Scientist: The target is a DUF5063 domain-containing protein from Alphaproteobacteria.

Target sequence: MGSGLAPSRRHFVKTDLERHQPICHSEVMDTSPAIHAARQFLSIAWDGPVPTDAELTAALDRLITAYHITPNGGPSEGDFEAPRDSGPALFQRVAARFPDYGLYPCADPTDGPNAELGGGDAIDDLGDITLDMNEVVWLANNVSLDDAHWSFRLLFFHWGTHARDLLRYLHGRQFG

Starting minibinder: MRKVGVNELLGQLDEAVKDIDLPKFTVDVDDYDTKEELKEKVKEEIEKQLKAAGIDDPKEFALEKVVRNYVRAALQ

In silico complex, binder last:
């Protein structure tokens, strides 16, 4: 179950498992807060039983926390593309798995108190976060940790906004 | 109407930029008719901010990747 290792960097010491490295399992699991949080989010959201609102909330909180402590990384020059579901197909999967999620009123708080109220969409939020985290994990597995960190932080304007909007929606579902 | 701070994006292009307090700007994606027009505007604004920070020669492949991924996500 060592799927948490970055594919471009297998440290020799880790594969040899010497006696004076008693935390090899923890080190592998914790070598990148971003990759750990991204994998955990994907697992909670998609693997096994449908998460409760509280479980999904906690996974999203950990994802946002990881952003604040993740190094910038940097993109490799190579030409590579993570596989992606089309948006519509993924959104259909989200709707099927989370049938009680839907639209909610939303406004950008920086538009001021008189801003017109728009709509948010928990299905869109979860789908967009999933797309970005799939890319981050794919980069960690297939390219490099630096590329994965770079993507994780670059895309925060996108998945981070969705995560914070979704968190507010989930909070409302739990507490009003 | 989506608004994004650019300072974090600039940090991804050059480590020196991450320590510079750049002016923020936002791009309203609804003001543009095509994806290519939006990409040109985003690239122009990033280059302007880099120049203001004293960075005149960013790695072109990194700039192109930033613009591509930013616009893709903003339109997603």
């Amino acid at each position: 179950m060592g799927s948490g290792l970055a594919p471009s960097r297998r440290h020799f010491v880790k594969t040899d498992l010497e006696r004076h490295q008693p935390i090899c399992h923890s080190e592998v699991m914790d070598t990148s807060p971003a990759i750990h949080a991204a994998r955990q989010f994907l697992s909670i959201a998609w693997d096994g039983p449908v998460p409760t609102d509280a479980e999904l909330t906690a996974a999203l909180d950990r994802l946002i926390t990881a952003y604040h402590i993740t190094p910038n990384g940097g993109p490799s020059e190579g030409d590579f593309e993570a596989p992606r579901d089309s948006g519509p197909a993924l959104f259909q999967r989200v709707a099927a798995r989370f049938p009680d999620y839907g639209l909610y009123p939303c406004a950008d708080p920086t538009d001021g108190p008189n801003a017109e109220l728009g709509g948010g969409d928990a299905i869109d939020d979860l789908g967009d976060i999933t797309l970005d985290m799939n890319e981050v994990v794919w980069l960690a597995n297939n390219v490099s940790l630096d590329d994965a960190h770079w993507s994780f932080r670059l895309l925060f304007f996108h998945w981070g906004t969705h995560a914070r909007d979704l968190l507010r929606y989930l909070h409302g579902r739990q507490f009003g | 109407m989506r608004k994004v701070g650019v300072n974090e994006l600039l940090g991804q292009l050059d480590e020196a930029v991450k320590d510079i307090d750049l002016p923020k700007f936002t791009v309203d994606v609804d003001d543009y008719d095509t994806k290519e027009e939006l990409k040109e505007k985003v690239k122009e604004e990033i280059e302007k901010q880099l120049k203001a920070a004293g960075i005149d020669d960013p790695k072109e492949f990194a700039l192109e990747k930033v613009v591509r991924n930013y616009v893709r996500a903003a339109l997603q």

Colleague: All structures and outcomes here are computed predictions, not measurements.

Scientist: Are the binder substitutions L9I and Q12K likely to hurt the interaction?

Colleague: Yes, they are predicted to hurt it, so the start remains our reference, the best design so far. L9 and Q12 rest against target L154, and Q12 also packs and hydrogen-bonds with target W150. The variant has no reliable placement. A charge may suit that nonpolar patch poorly, but the branching of I9 could also matter.

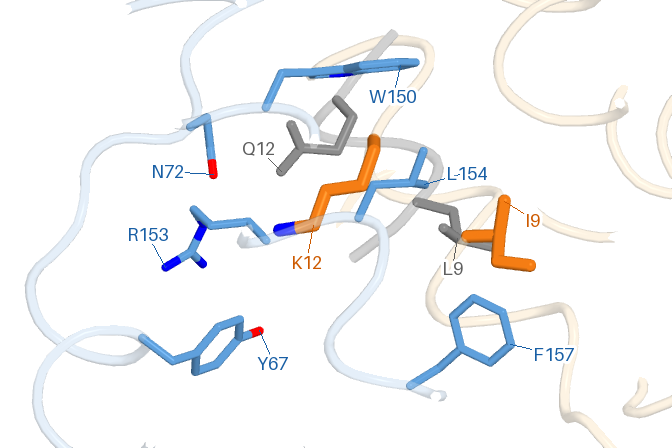
Q12K and L9I near target W150, L154 and F157, with old side chains gray, new ones orange and target residues blue. Throughout, dashed lines are the polar contacts of just the one model drawn; the text counts only contacts that most of the models share.

Scientist: Does the binder attach better after V4M and R72E?

Colleague: No, it is predicted to attach far less well. V4 lies against target F157, while R72 forms a salt bridge with target E135 beside target R84. Glutamate would plausibly repel E135, though without a dependable pose I cannot separate that from methionine's extra length.

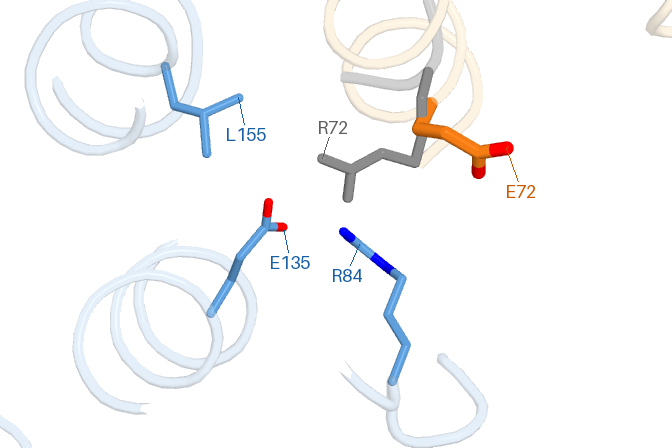
R72E beside target R84, E135 and L155.

Scientist: Predict the consequence of I46L with N69T for target engagement.

Colleague: Stronger engagement is predicted, and this becomes the reference. N69 touches target L154, whereas T69 reaches both L154 and L155, perhaps because threonine's methyl group suits the leucines. Position 46 makes no lasting target contact either way, but may still contribute.

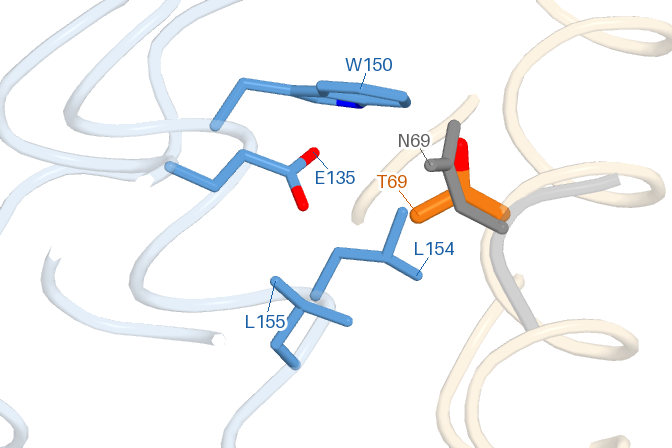
N69T among target W150, L154 and L155.

Scientist: What is the expected effect of A74G on binding?

Colleague: It is expected to diminish binding, so alanine stays. Its methyl group meets target F157, and glycine loses that contact, although binder V66 gains one with target L154. Glycine may also loosen the helix.

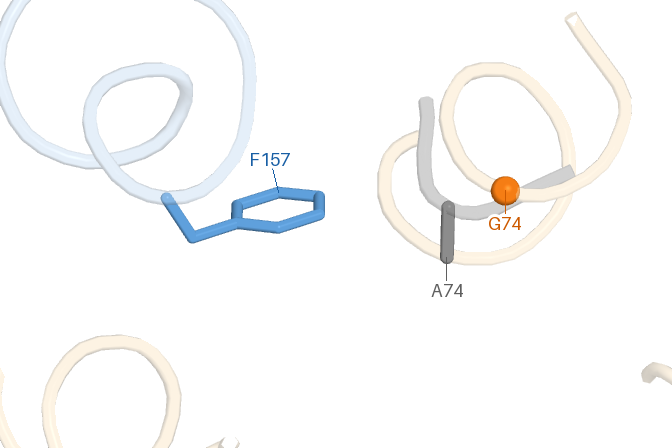
A74G next to target F157.

Scientist: Does the variant with F61D and T69H lose affinity?

Colleague: Yes, predicted affinity falls sharply, and no convincing pose emerges. F61 normally covers the target loop at P75, S76 and E77. Aspartate removes the ring and could repel E77, while histidine may crowd target L154 and L155. Either could be responsible.

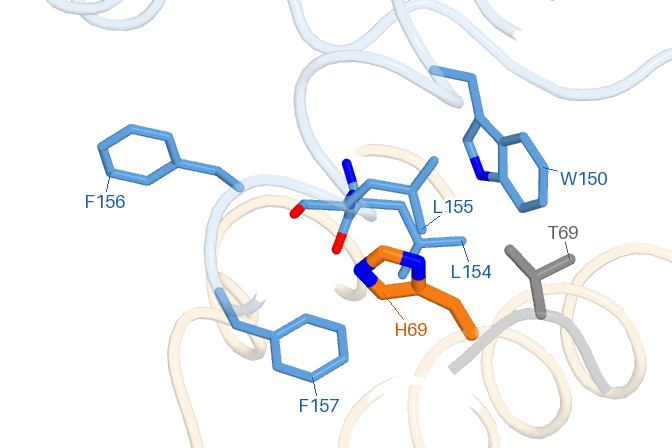
T69H overlaid on the reference pose, near target W150, L154 and L155.

Scientist: Is Y70F likely to hurt the interaction?

Colleague: No, it is predicted to help, and F70 joins the reference. Both rings sit against target F157, so the contacts alone don't explain the gain. Only a hydroxyl is removed, which suggests this spot prefers a fully nonpolar ring.

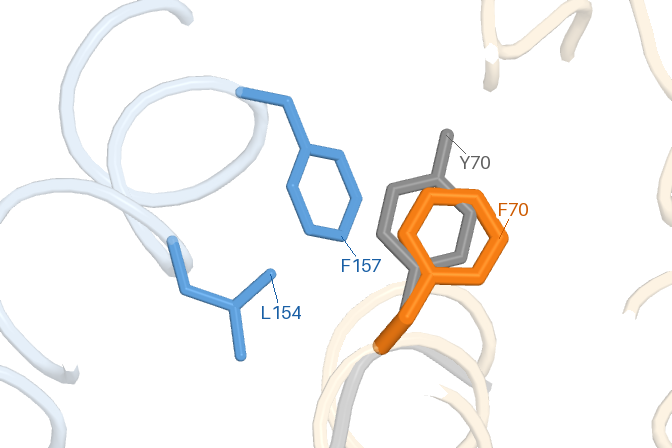
Y70F beside target L154 and F157.

Scientist: With L9V and G11P, does the binder attach better?

Colleague: No, modelled attachment is about as before, and the reference stands. V9 packs against target L154, which L9 only grazes in this reference. Meanwhile, G11's backbone hydrogen bond to target N72 gives way to a glancing proline contact. The effects might offset each other.

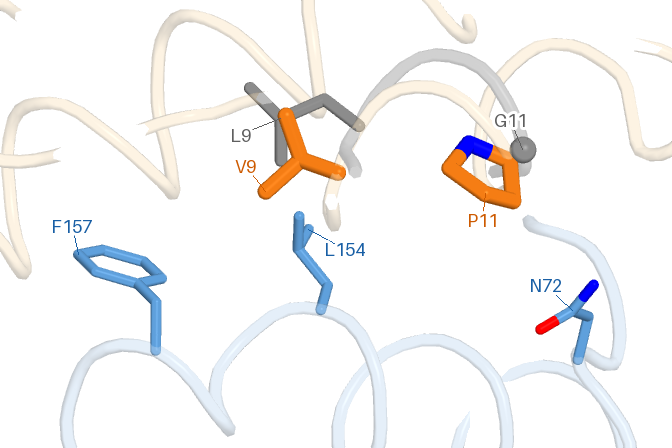
L9V and G11P near target N72, L154 and F157.

Scientist: What do you predict for engagement with F61Y and V66A?

Colleague: Essentially no change is predicted, so this variant is set aside. Y61 keeps a ring against target P75, S76 and E77, and the smaller A66 still touches target W150. Binder Q12 gains a backbone hydrogen bond to W150, without evident net benefit.

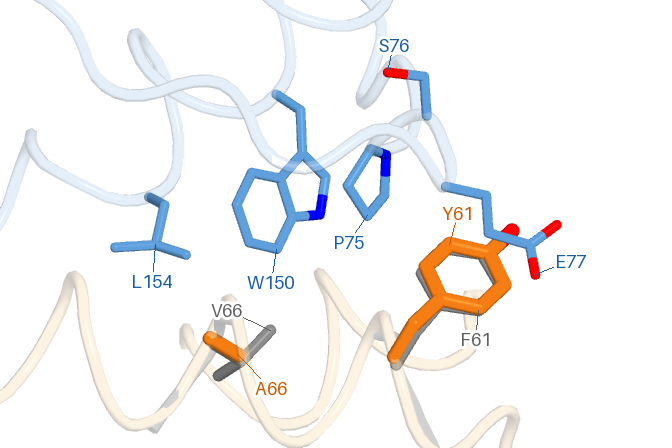
F61Y and V66A with target P75, S76, E77 and W150.

Scientist: What effect should K65L and A74D have on binding?

Colleague: They are expected to diminish it greatly, leaving no trustworthy pose. K65 hydrogen-bonds to the backbone of target S76 and G78 and lies along target W150. Leucine cannot make those bonds, and aspartate puts a charge where A74 meets target F157. Both are plausible costs.

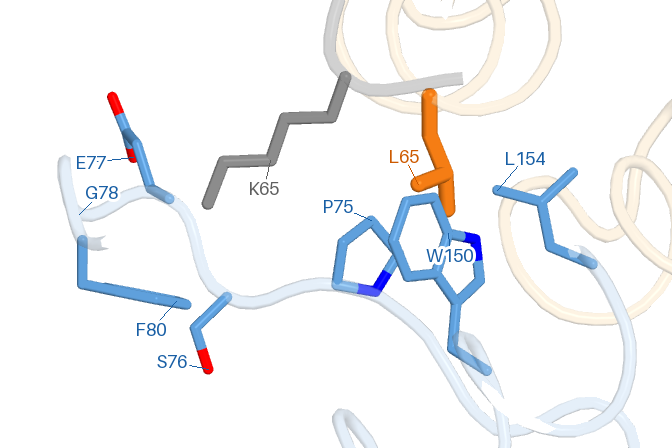
K65L overlaid on the reference pose, near target S76, G78 and W150.

Scientist: Does K65L paired with A74F lose affinity?

Colleague: Yes, the predicted loss is large, again with no reliable placement. The shared leucine points toward the missing lysine hydrogen bonds, but phenylalanine might also be too bulky for alanine's place against target F157.

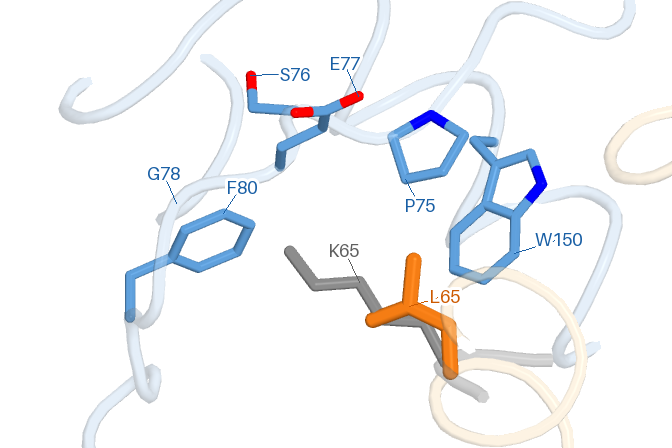
K65L beside target S76, G78, F80 and W150.

Scientist: Is G5L likely to harm the interaction?

Colleague: No, the computed interaction stays about the same, and the reference is unchanged. Neither residue at this site in the first strand keeps contact with the target, so leucine apparently adds no binding surface.

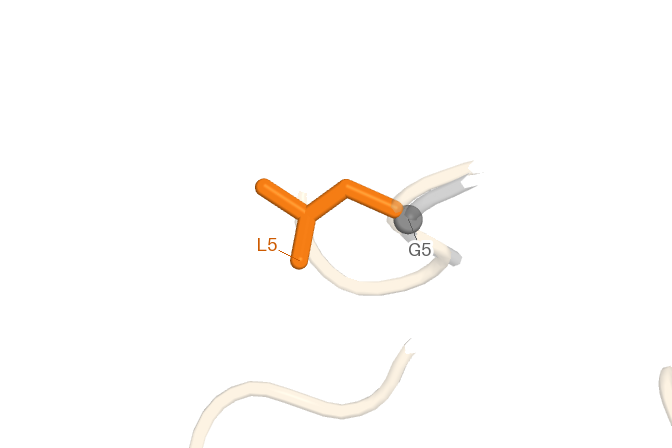
G5L, with no target residue close enough to draw.

Scientist: Do K65Q and F70I make the binder attach better?

Colleague: No, predicted attachment is far poorer, and its placement is uncertain. Glutamine is shorter than lysine and neutral, so it may fail to hold the backbone of target S76 and G78. Isoleucine also gives up the aromatic face presented to target F157. Their shares are unresolved.

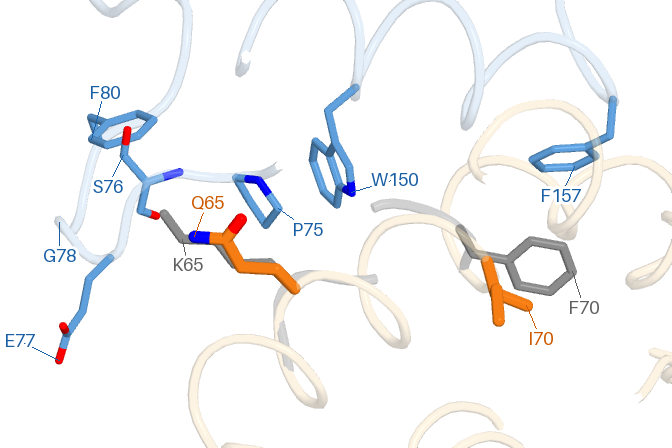
K65Q and F70I overlaid on the reference pose, near target S76, G78, W150 and F157.

Scientist: Predict how G11P together with V66A affects engagement.

Colleague: Engagement is predicted to strengthen, and both enter the reference. P11 only brushes target N72, replacing glycine's backbone hydrogen bond. A66 keeps valine's contact with target W150, and binder Q12 gains a backbone hydrogen bond to that tryptophan. The same shifts appear in the earlier neutral pairings, so they don't explain why this combination helps.

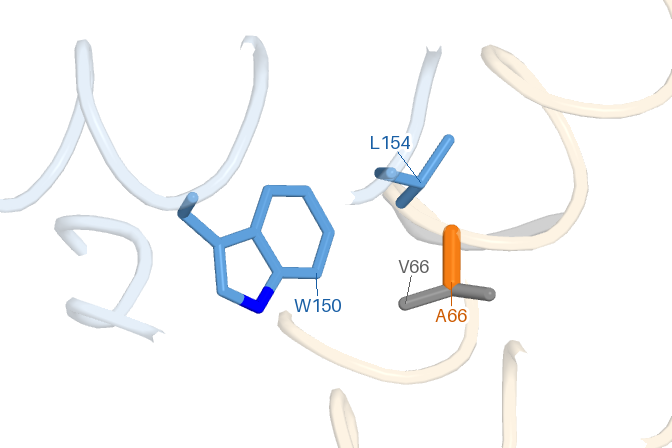
V66A beside target W150 and L154.

Scientist: What is the expected effect of E15D and R72Y?

Colleague: They are expected to diminish binding. D15 preserves glutamate's hydrogen bond to target N72. Y72 packs and hydrogen-bonds with target R84, but forfeits the salt bridge to target E135, and binder Q76 loses its hydrogen bonds to target R84 and D128. That makes R72Y the likelier cause, though it isn't isolated.

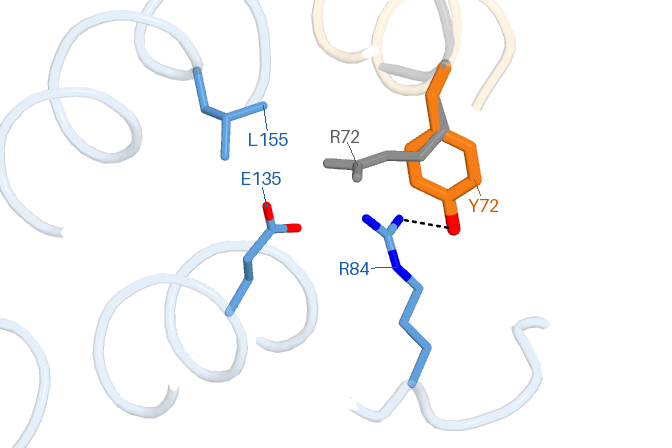
R72Y among target R84, E135 and L155.

Scientist: Does the variant with Q12M and K65Y lose affinity?

Colleague: Yes, modelled affinity drops steeply, with no credible pose. In the reference, Q12 sits against target W150, R153 and L154, and K65 bonds to the backbone of target S76 and G78. A bulky tyrosine may be unable to replace lysine there, though methionine's part cannot be read from this pair.

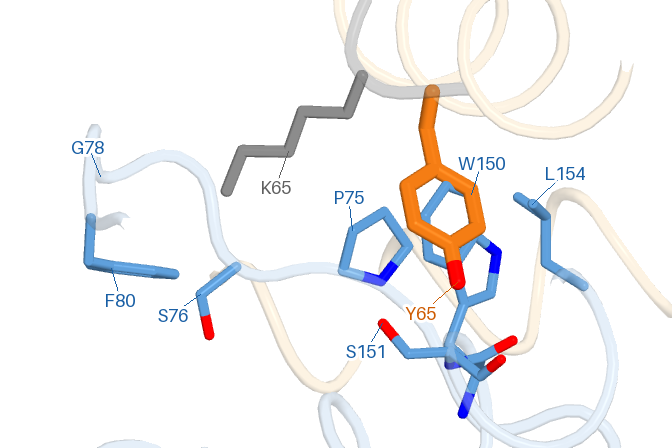
K65Y overlaid on the reference pose, near target S76, G78, F80 and W150.

Scientist: Is G5L with V27I likely to hurt the interaction?

Colleague: No, the pair is predicted to help, and both are kept. Neither strand position has a steady target contact before or after, although binder Q76 now touches target L131. An indirect effect through the binder's fold is possible. G5L alone is neutral in an earlier reference, so V27I or the combination may matter.

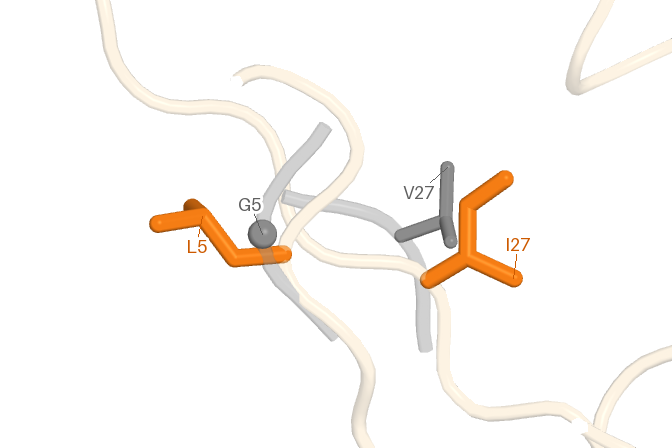
G5L and V27I, with no target residue near enough to show.

Scientist: After Q12M and Q49L, does the binder attach better?

Colleague: Yes, it is predicted to attach better, making this the reference. M12 retains the backbone hydrogen bond to target W150 and extends packing from target R153 and L154 to N72 and W150. Glutamine's bond to the L154 backbone disappears, as does binder Q76's contact with target L131. Flexible, nonpolar methionine may fit this surface better, but position 49 could contribute despite having no persistent target contact.

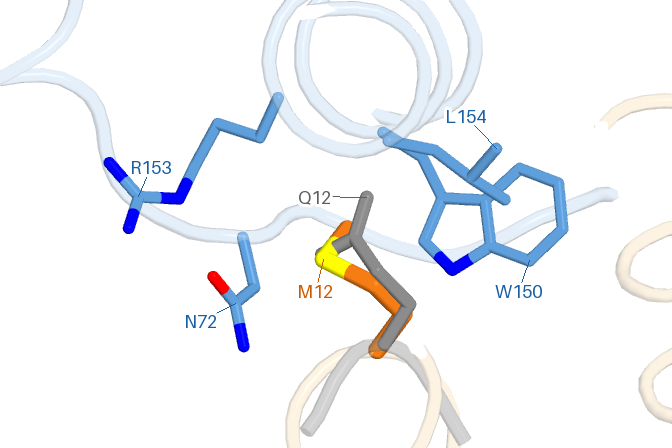
Q12M among target N72, W150, R153 and L154.

Scientist: Does the R72K variant lose affinity?

Colleague: No, predicted affinity is preserved, and the reference keeps arginine. Lysine maintains the salt bridge to target E135 and stays near the like charge of target R84, without packing against it. Binder A73 gains a backbone hydrogen bond to target H158, and Q76 regains contact with target L131. Positive charge seems to be the useful feature.

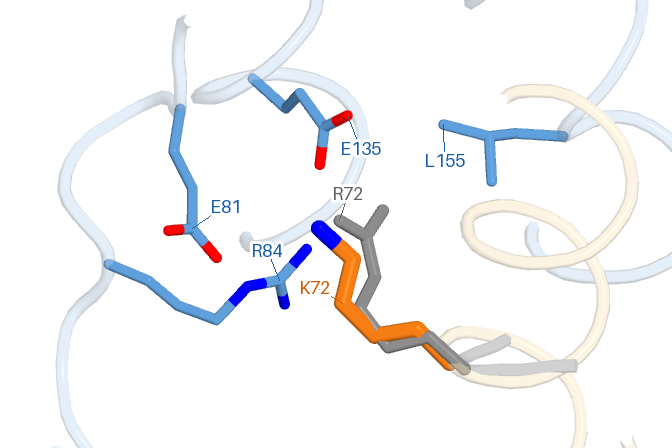
R72K near target E81, R84 and E135.

Scientist: Which design is best overall?

Colleague: The one carrying G5L, G11P, Q12M, V27I, I46L, Q49L, V66A, N69T and Y70F. Its predicted binding is far better than the start's, and its interface is modelled with confidence.

Final sequence: MRKVLVNELLPMLDEAVKDIDLPKFTIDVDDYDTKEELKEKVKEELEKLLKAAGIDDPKEFALEKAVRTFVRAALQ

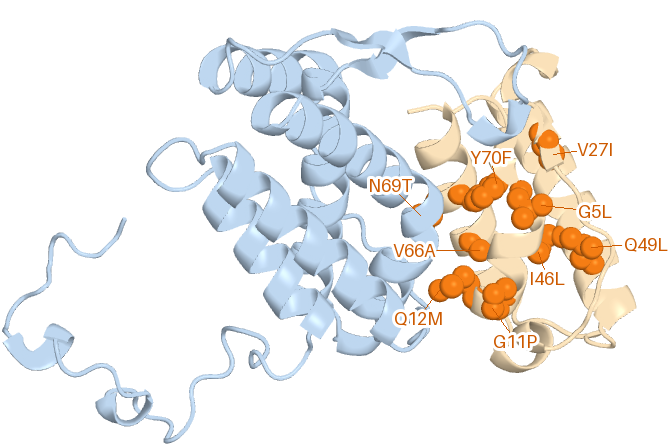
The final complex, with the target pale blue, the binder pale orange and side chains that differ from the start as orange spheres.

Scientist: What does this target want from a binder?

Colleague: The predictions favor largely nonpolar cover over target W150, L154, L155 and F157. The binder supplies V4, L9 and a flexible M12, while its fourth helix offers compact residues at 66, 69, 73 and 74 and phenylalanine at 70. An aromatic ring at 61 suits the target loop from P75 to E77.

Around that patch, they favor lysine at 65 for the backbone of target S76 and G78, and a positive charge at 72 for target E135. Binder K3 also pairs with target D111, and binder Q76 with target D128, though no variant tests them.

They disfavor glycine at 74. With less certainty, because the substitutions come in pairs, they also argue against replacing K65, losing the positive charge at 72 or the ring at 70, placing charges at 12, 61 or 74, and adding bulk at 69 or 74.